The starting design was a 75-residue minibinder with three strands and two helices, and its target was the type III secretion chaperone SycN from Chitinimonas. Modelling could not place it on the target with any certainty. All structures and effects described here came from calculations on the interface, and none from experiment.

Target sequence: MSWSAQTLSDFGRQMGMEDLSFNHNGVARFDFADGGSMGIELKSEVVLIYLIRPLGYHGETARQKALRLADRRQGWSMPIQVGCMGANKLIFLTRLPERSFTLPALEEALDLLNRLHQMAQDGR

Starting design: MKRKRYRIRIFYMDDDGSINEFVMNVTDDDDDLKELYNKLKKFSNKGKLVAIDIDTDDDDDDEEILKLLMKVLKL

The predicted pose of the binder on its target:
Amino acid sequence: MSWSAQTLSDFGRQMGMEDLSFNHNGVARFDFADGGSMGIELKSEVVLIYLIRPLGYHGETARQKALRLADRRQGWSMPIQVGCMGANKLIFLTRLPERSFTLPALEEALDLLNRLHQMAQDGR
Amino acid sequence: MKRKRYRIRIFYMDDDGSINEFVMNVTDDDDDLKELYNKLKKFSNKGKLVAIDIDTDDDDDDEEILKLLMKVLKL
């Protein structure tokens, strides 16, 4: 088992997601009941981590705030990319170097992505 | 005089559900911006566009590229 697979296995056990595993393309994805999703993808020298959430009633304002939040001049602890999945979902992505893909680093990344979603969709 | 140079990463989803990236380098030249807009619009209309990242060599702001990205990301 690779270090990446071990980290994902540890995360899954800790979160109660026993069927979370990488597929043949190196993609692990978990869908939430609210229509959002979490994804982790093994790339050549990096691990891509992303969080997808439905846009609320004020989706245009949320998209504008998300663009500003993803600006690298905000000084986040890791690089942030923003986008949309179809018409009604917002995505934030980050990446870790493969050798930095540990349980604490994964948890930090997901905490940041969740905070970004909260800031983008909390009113003003 | 140097033109501002931007590295644009376009994240898109392939048929297997994997997120991939396409990288293009653009300046603030009108032809480059139109090509960027057309590329982004094509991915967005097909539902494949996921995310966009902009990197620049300096701390320069260019509202023109940001306006184009906001237009595409309004979706």

## Variant 1: R9T, M13Y, S18Y

Substituting R9T and M13Y in the binder's first strand and S18Y in its second was predicted to weaken binding. The binder still had no reliable placement, so no contacts could explain the result. The starting sequence remained the working design.

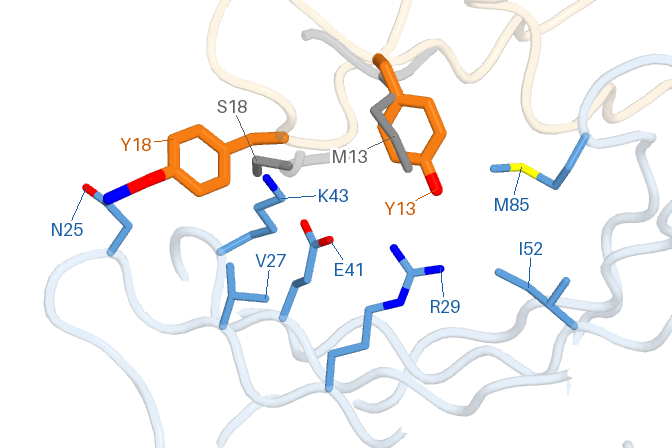
S18Y and M13Y near target N25, V27, E41, K43 and M85, with old side chains in gray, new ones in orange and target residues in blue. The close-ups each come from a single predicted structure, whose polar contacts are dashed; the text goes by what most predictions agree on, which may be fewer bonds.

## Variant 2: S44R, K74W

The predicted effect of S44R in the first helix and K74W in the second was positive. The binder now had a defined position, with W74 lying against target R63, L67 and C84, while R44 made no consistent contact. A large aromatic ring may have anchored the helix on this partly hydrophobic patch, although the substitutions were not tested separately. Both entered the working design.

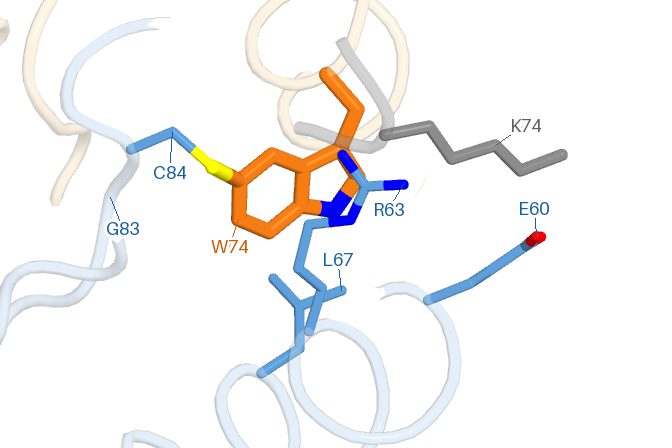
K74W beside target E60, R63, L67, G83 and C84.

## Variant 3: S18T, L73W

Adding S18T in the second strand and L73W in the second helix was predicted to strengthen binding. S18 had only grazed target V27, E41 and K43, whereas T18 rested against E41. L73 had hardly reached target V82 and G83, but W73 covered both, along with C84. Glycine's lack of a side chain plausibly left room for the broad ring.

Elsewhere, binder I52 formed a backbone hydrogen bond with target V82, D16 met target N25, and D55 made a salt bridge to target R72. Both substitutions were kept.

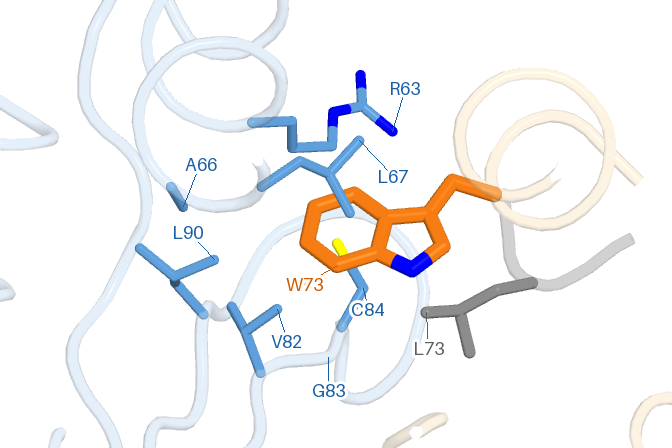
L73W among target R63, L67, V82, G83 and C84.

## Variant 4: E21K, K48R

E21K in the second strand, paired with K48R in a loop, had a negative predicted effect. E21 had brushed target R95, and K21 lost that contact, while neither residue at binder position 48 engaged the target. Replacing an acid with a base near an arginine may have been unfavorable. The pair was dropped.

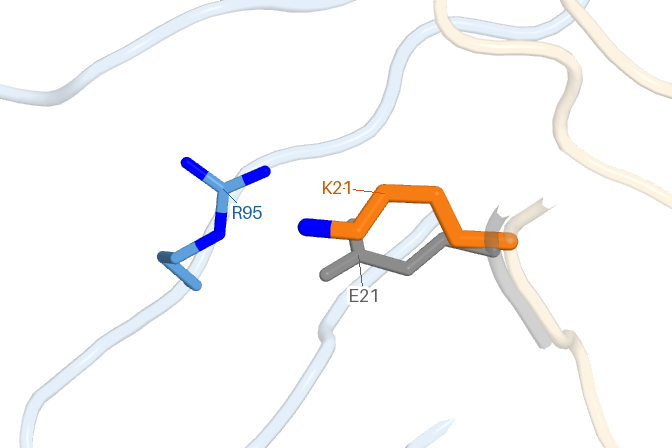
E21K and target R95.

## Variant 5: R44K, D55N

With R44K in the first helix and D55N in the third strand, predicted binding was essentially unchanged. Binder position 44 had no lasting contact either way. Neutral N55 gave up the salt bridge to target R72 and only skimmed that residue, suggesting that this charge pair contributed little. The working design kept R44 and D55.

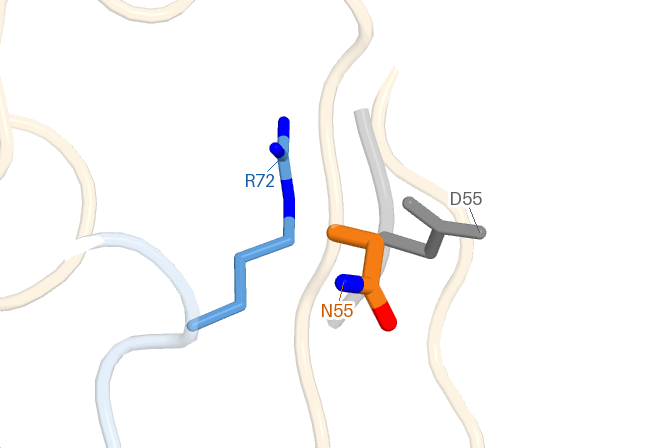
D55N next to target R72.

## Variant 6: D30P, D61P, L66Y

Together, D30P in the first helix, D61P in a loop and L66Y in the second helix were predicted to strengthen binding. Y66 preserved the leucine's packing against target L67 and R68 and added a hydrogen bond to target D71. Tyrosine suits such a spot, where a nonpolar surface borders a carboxylate.

P30 stayed clear of the target, and P61 came lightly against target D71 and R73. The salt bridge to target R73 passed from binder D62 to D60, and D62 no longer sat near the like-charged D71. Any of these changes could have helped, and all three substitutions were carried forward.

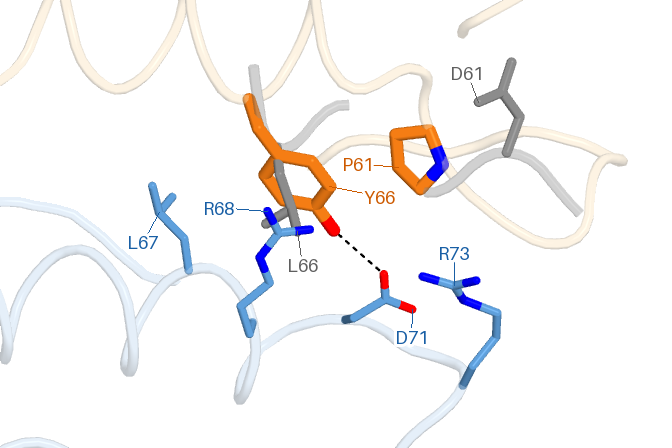
L66Y and D61P with target L67, R68, D71 and R73.

## Variant 7: K41L

K41L, in the first helix, made no appreciable difference to predicted binding. Neither side chain held a contact with the target, which fits the flat result. Around target R72, binder D55 gained packing while T56 lost a backbone hydrogen bond. The substitution was not retained.

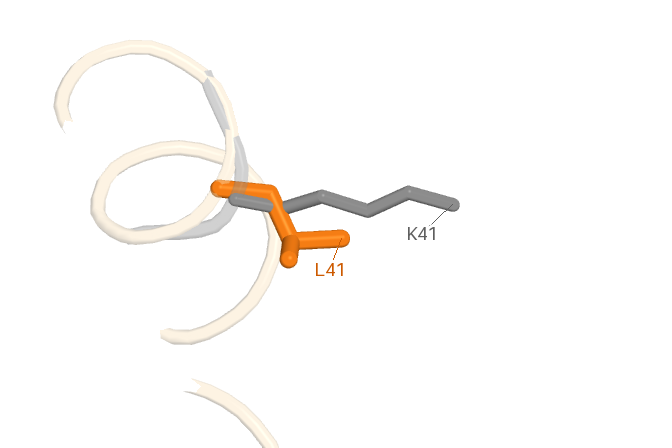
K41L, with no target residue near enough to be drawn.

## Variant 8: G17V, T18W, V50F

G17V and T18W in the second strand, with V50F in the third, were predicted to weaken binding greatly. V17 leaned on target V27, and W18 lay against target N25 instead of E41. F50 kept the backbone hydrogen bond to target C84 but lost the valine's packing with M85 and I91.

Binder D16 also left target N25, and N20 lost its hydrogen bond to target K43. The added bulk may have prevented the strands from seating closely, though no single substitution could be blamed. All were discarded.

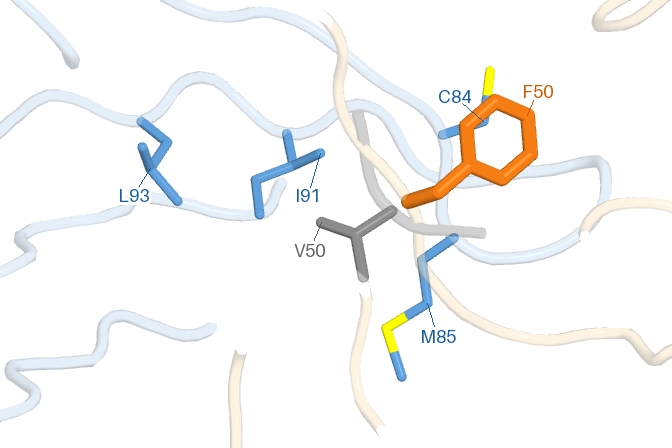
V50F near target C84, M85, I91 and L93.

## Variant 9: E63S

The predicted effect of E63S, in the second helix, was negligible. Serine could not maintain the salt bridge to target R68. The bridge from binder D60 to target R73 also disappeared, as did Y66's packing against R68. These probably exposed contacts seemed dispensable, but the working design retained E63.

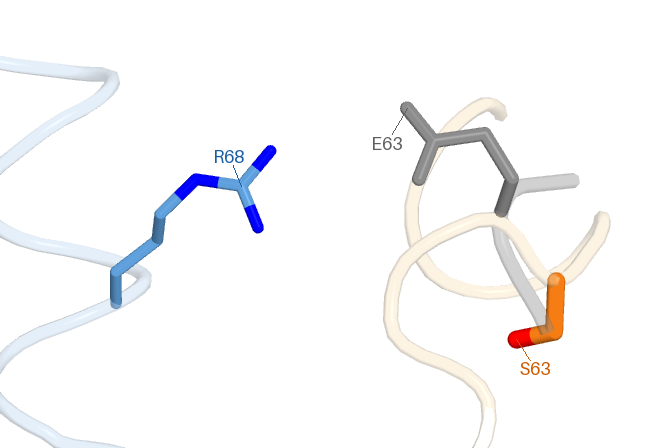
E63S and target R68.

## Variant 10: D53G, D62N, W74K

Combining D53G in the third strand, D62N in a loop and W74K in the second helix gave a positive predicted effect. By this stage W74 lay against target E60, away from its earlier patch, and the restored lysine formed a salt bridge with that glutamate. Charge pairing plausibly suited this location better than a ring did.

G53 had less contact with target Q81 than D53 had, and N62 lightly touched target D71 and R73. Binder F11 gained packing with target L93, and T18 with target N25. The gain came despite the loss of binder D55's salt bridge and the approach of binder R9 to the like-charged target R95. The three substitutions joined the working design, their individual contributions unresolved.

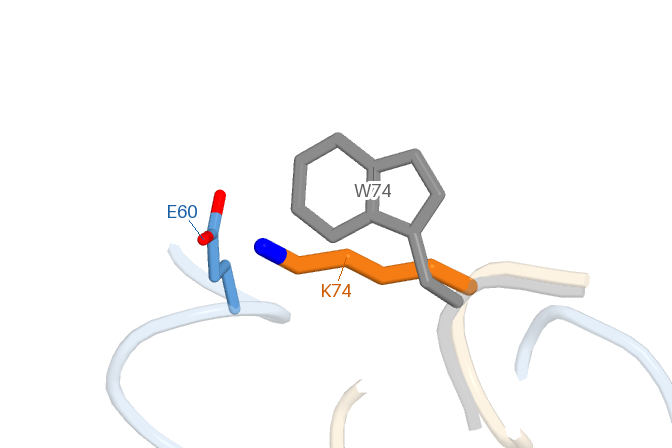
W74K beside target E60.

## Variant 11: R9F, M13Y, A51P

For R9F and M13Y in the first strand and A51P in the third, the predicted effect was strongly negative. F9 removed the like-charge pairing with target R95 and rested on Q81, and Y13 met target M85 more fully than methionine had. P51 contacted target G83 and I91, where alanine had sat against Q81 and V82.

New salt bridges appeared, but hydrogen bonds from binder N20 to target K43 and from the D60 backbone to target R73 were lost. Proline fits poorly in strands and may have distorted this one beside I52's backbone pairing. The variant was set aside.

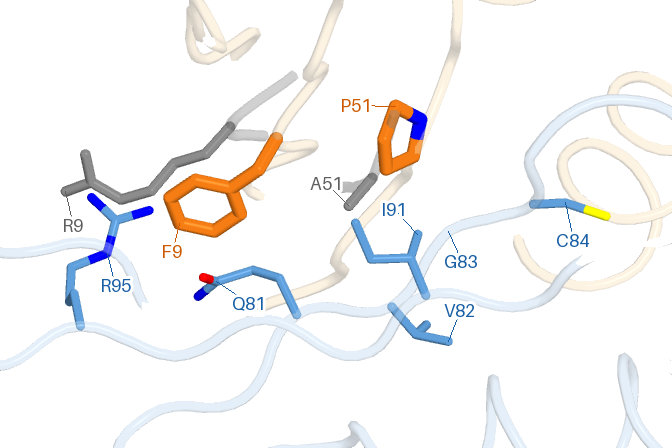
A51P and R9F with target Q81, V82, G83, I91 and R95.

## Variant 12: D57E, L69D, K74H

Binding was predicted to weaken sharply with D57E in a loop and L69D and K74H in the second helix. E57 lost a faint contact with target R72, and H74 gave up the salt bridge to target E60. D69 still lay against target L67, putting a charge on a hydrophobic side chain, which was probably costly. Farther away, binder D16, T18 and I19 also lost contacts. None of the substitutions was kept.

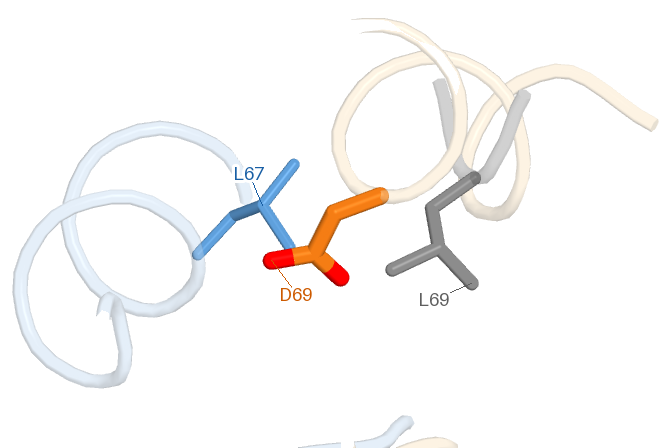
L69D beside target L67, with the old binder laid onto the new pose.

## Variant 13: I19V, I52T

I19V in the second strand and I52T in the third were predicted to weaken binding. Both positions kept their backbone hydrogen bonds, V19 to target E41 and K43, and T52 to target V82. The shorter V19 still touched target L48 and Y50 and now met E41, but no longer reached L93. Poorer filling of this hydrophobic patch was one possible cause, and a polar threonine in the third strand was another. Both isoleucines stayed.

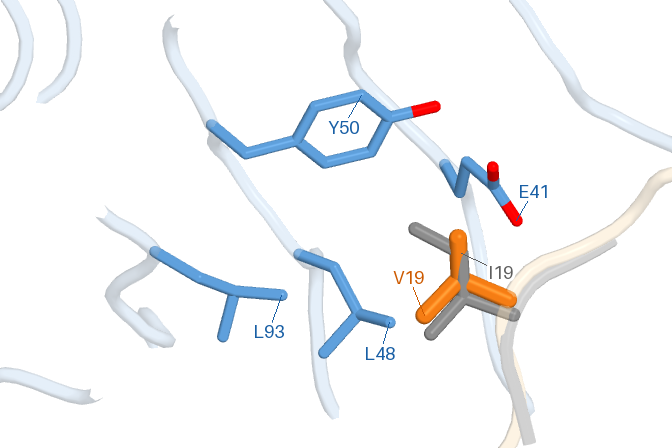
I19V among target E41, L48, Y50 and L93.

## Variant 14: R44F, D58N, Y66F

A large negative effect was predicted for R44F in the first helix, D58N in a loop and Y66F in the second helix. R44 had by now formed hydrogen bonds to the target backbone at C84 and G86, which phenylalanine could not replace. F66 still lay against target L67 and R68 but lacked the hydroxyl that bonded to D71. N58 merely grazed target R72. Removing these hydrogen-bond donors together was the likeliest explanation, and the working design was left unchanged.

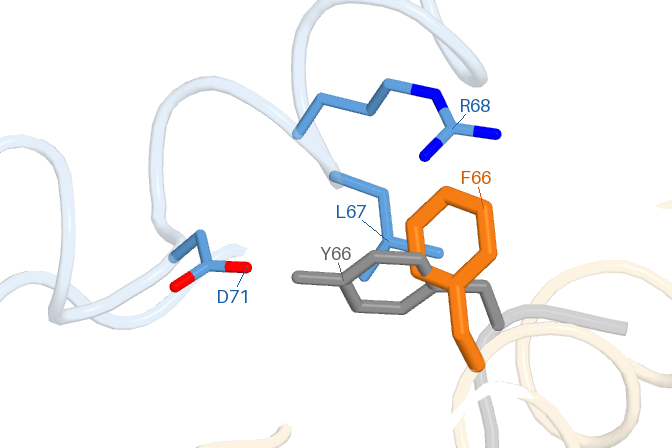
Y66F with target L67, R68 and D71.

## Variant 15: D59N

On its own, the loop substitution D59N was predicted to weaken binding. The backbone hydrogen bond to target R73 survived, and the only loss was binder R44's bond to target G86, so local contacts did not explain the result. The aspartate's charge may have helped near target R72 and R73, and D59 was retained.

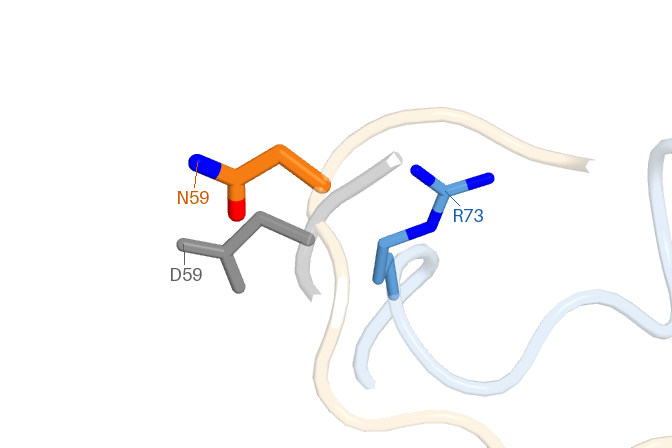
D59N next to target R73.

## Variant 16: L49G, I52T, Y66H

The predicted effect was negative for L49G in a loop, I52T in the third strand and Y66H in the second helix. G49, like the leucine, only skimmed target C84 and M85, and T52 kept the backbone pairing with target V82. H66 still touched target L67, but hydrogen-bonded to R68 instead of D71.

Hydrogen bonds to target N25, K43 and G86 were lost, despite new packing by binder R9 and M13. Histidine may have been too short to reach D71, though I52T had also appeared in an earlier unfavorable variant. The set was not adopted.

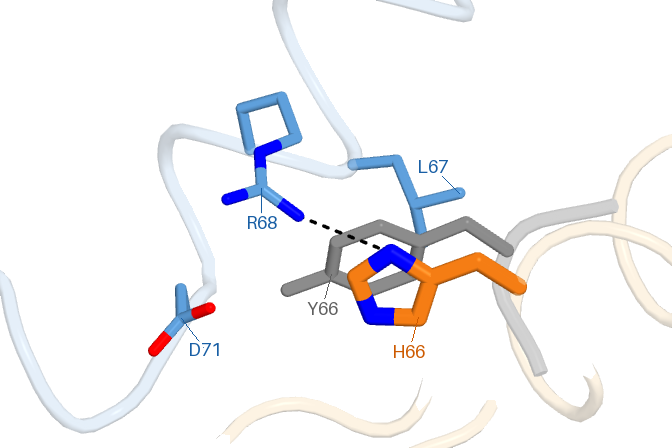
Y66H with target L67, R68 and D71.

## Variant 17: L69I

L69I, in the second helix, was predicted to strengthen binding. Both side chains lay against target L67, and binder V50 lost its packing with target I91, so the contacts offered no clear reason. Isoleucine's different branching may have fitted more snugly while keeping the site hydrophobic. The substitution was kept.

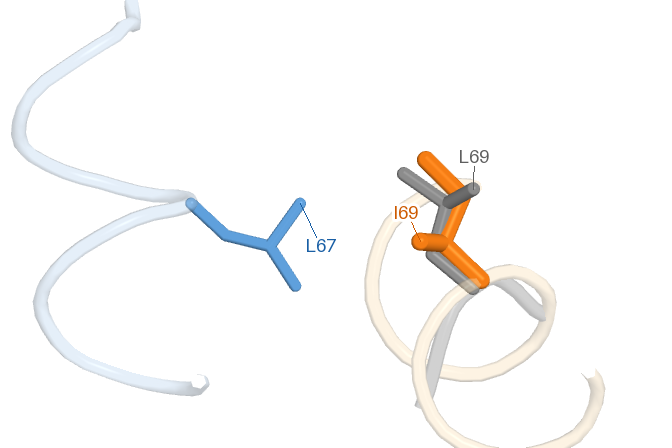
L69I beside target L67.

## The final design

Variant 17 was the best design overall, with a confidently modelled interface and far stronger predicted binding than the start. It carried S18T, D30P, S44R, D53G, D61P, D62N, L66Y, L69I and L73W, with position 74 back at lysine.

Final design: MKRKRYRIRIFYMDDDGTINEFVMNVTDDPDDLKELYNKLKKFRNKGKLVAIGIDTDDDDPNEEIYKLIMKVWKL

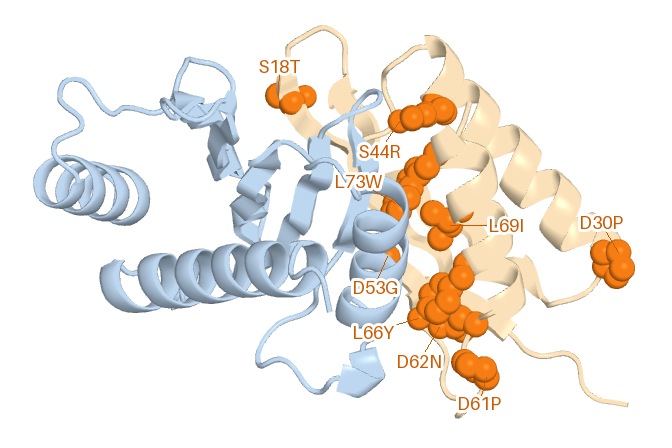
The final complex, with the target in pale blue, the binder in pale orange and side chains that differ from the start as orange spheres.

## What this target wants from a binder

The predictions favored a hydrophobic helix face around target L67. Binder I69 and M70 lay against that leucine, and the large ring of W73 extended the cover to target V82, G83 and C84. At the margins, they favored a tyrosine at binder position 66 to bond with target D71, and a lysine at 74 opposite target E60.

Along the target's strands, the favored designs combined backbone hydrogen bonds from binder I19 and I52 with close packing. I19 covered target L48, Y50 and L93, with F11 also reaching L93, while compact T18 and A51 sat against the target surface. An arginine at binder position 44 supplied hydrogen bonds to the target backbone, and aspartate was preferred to asparagine at 59, near target R73. The salt bridges from binder D55 and E63 appeared optional.

The predictions disfavored variants with extra bulk at binder positions 17, 18 and 50, proline at 51, smaller side chains at 19 and 52, a charge at 69, or loss of the donors at 44 and 66. Each of these was tested alongside other substitutions, so they are cautions about combinations more than rules for single positions.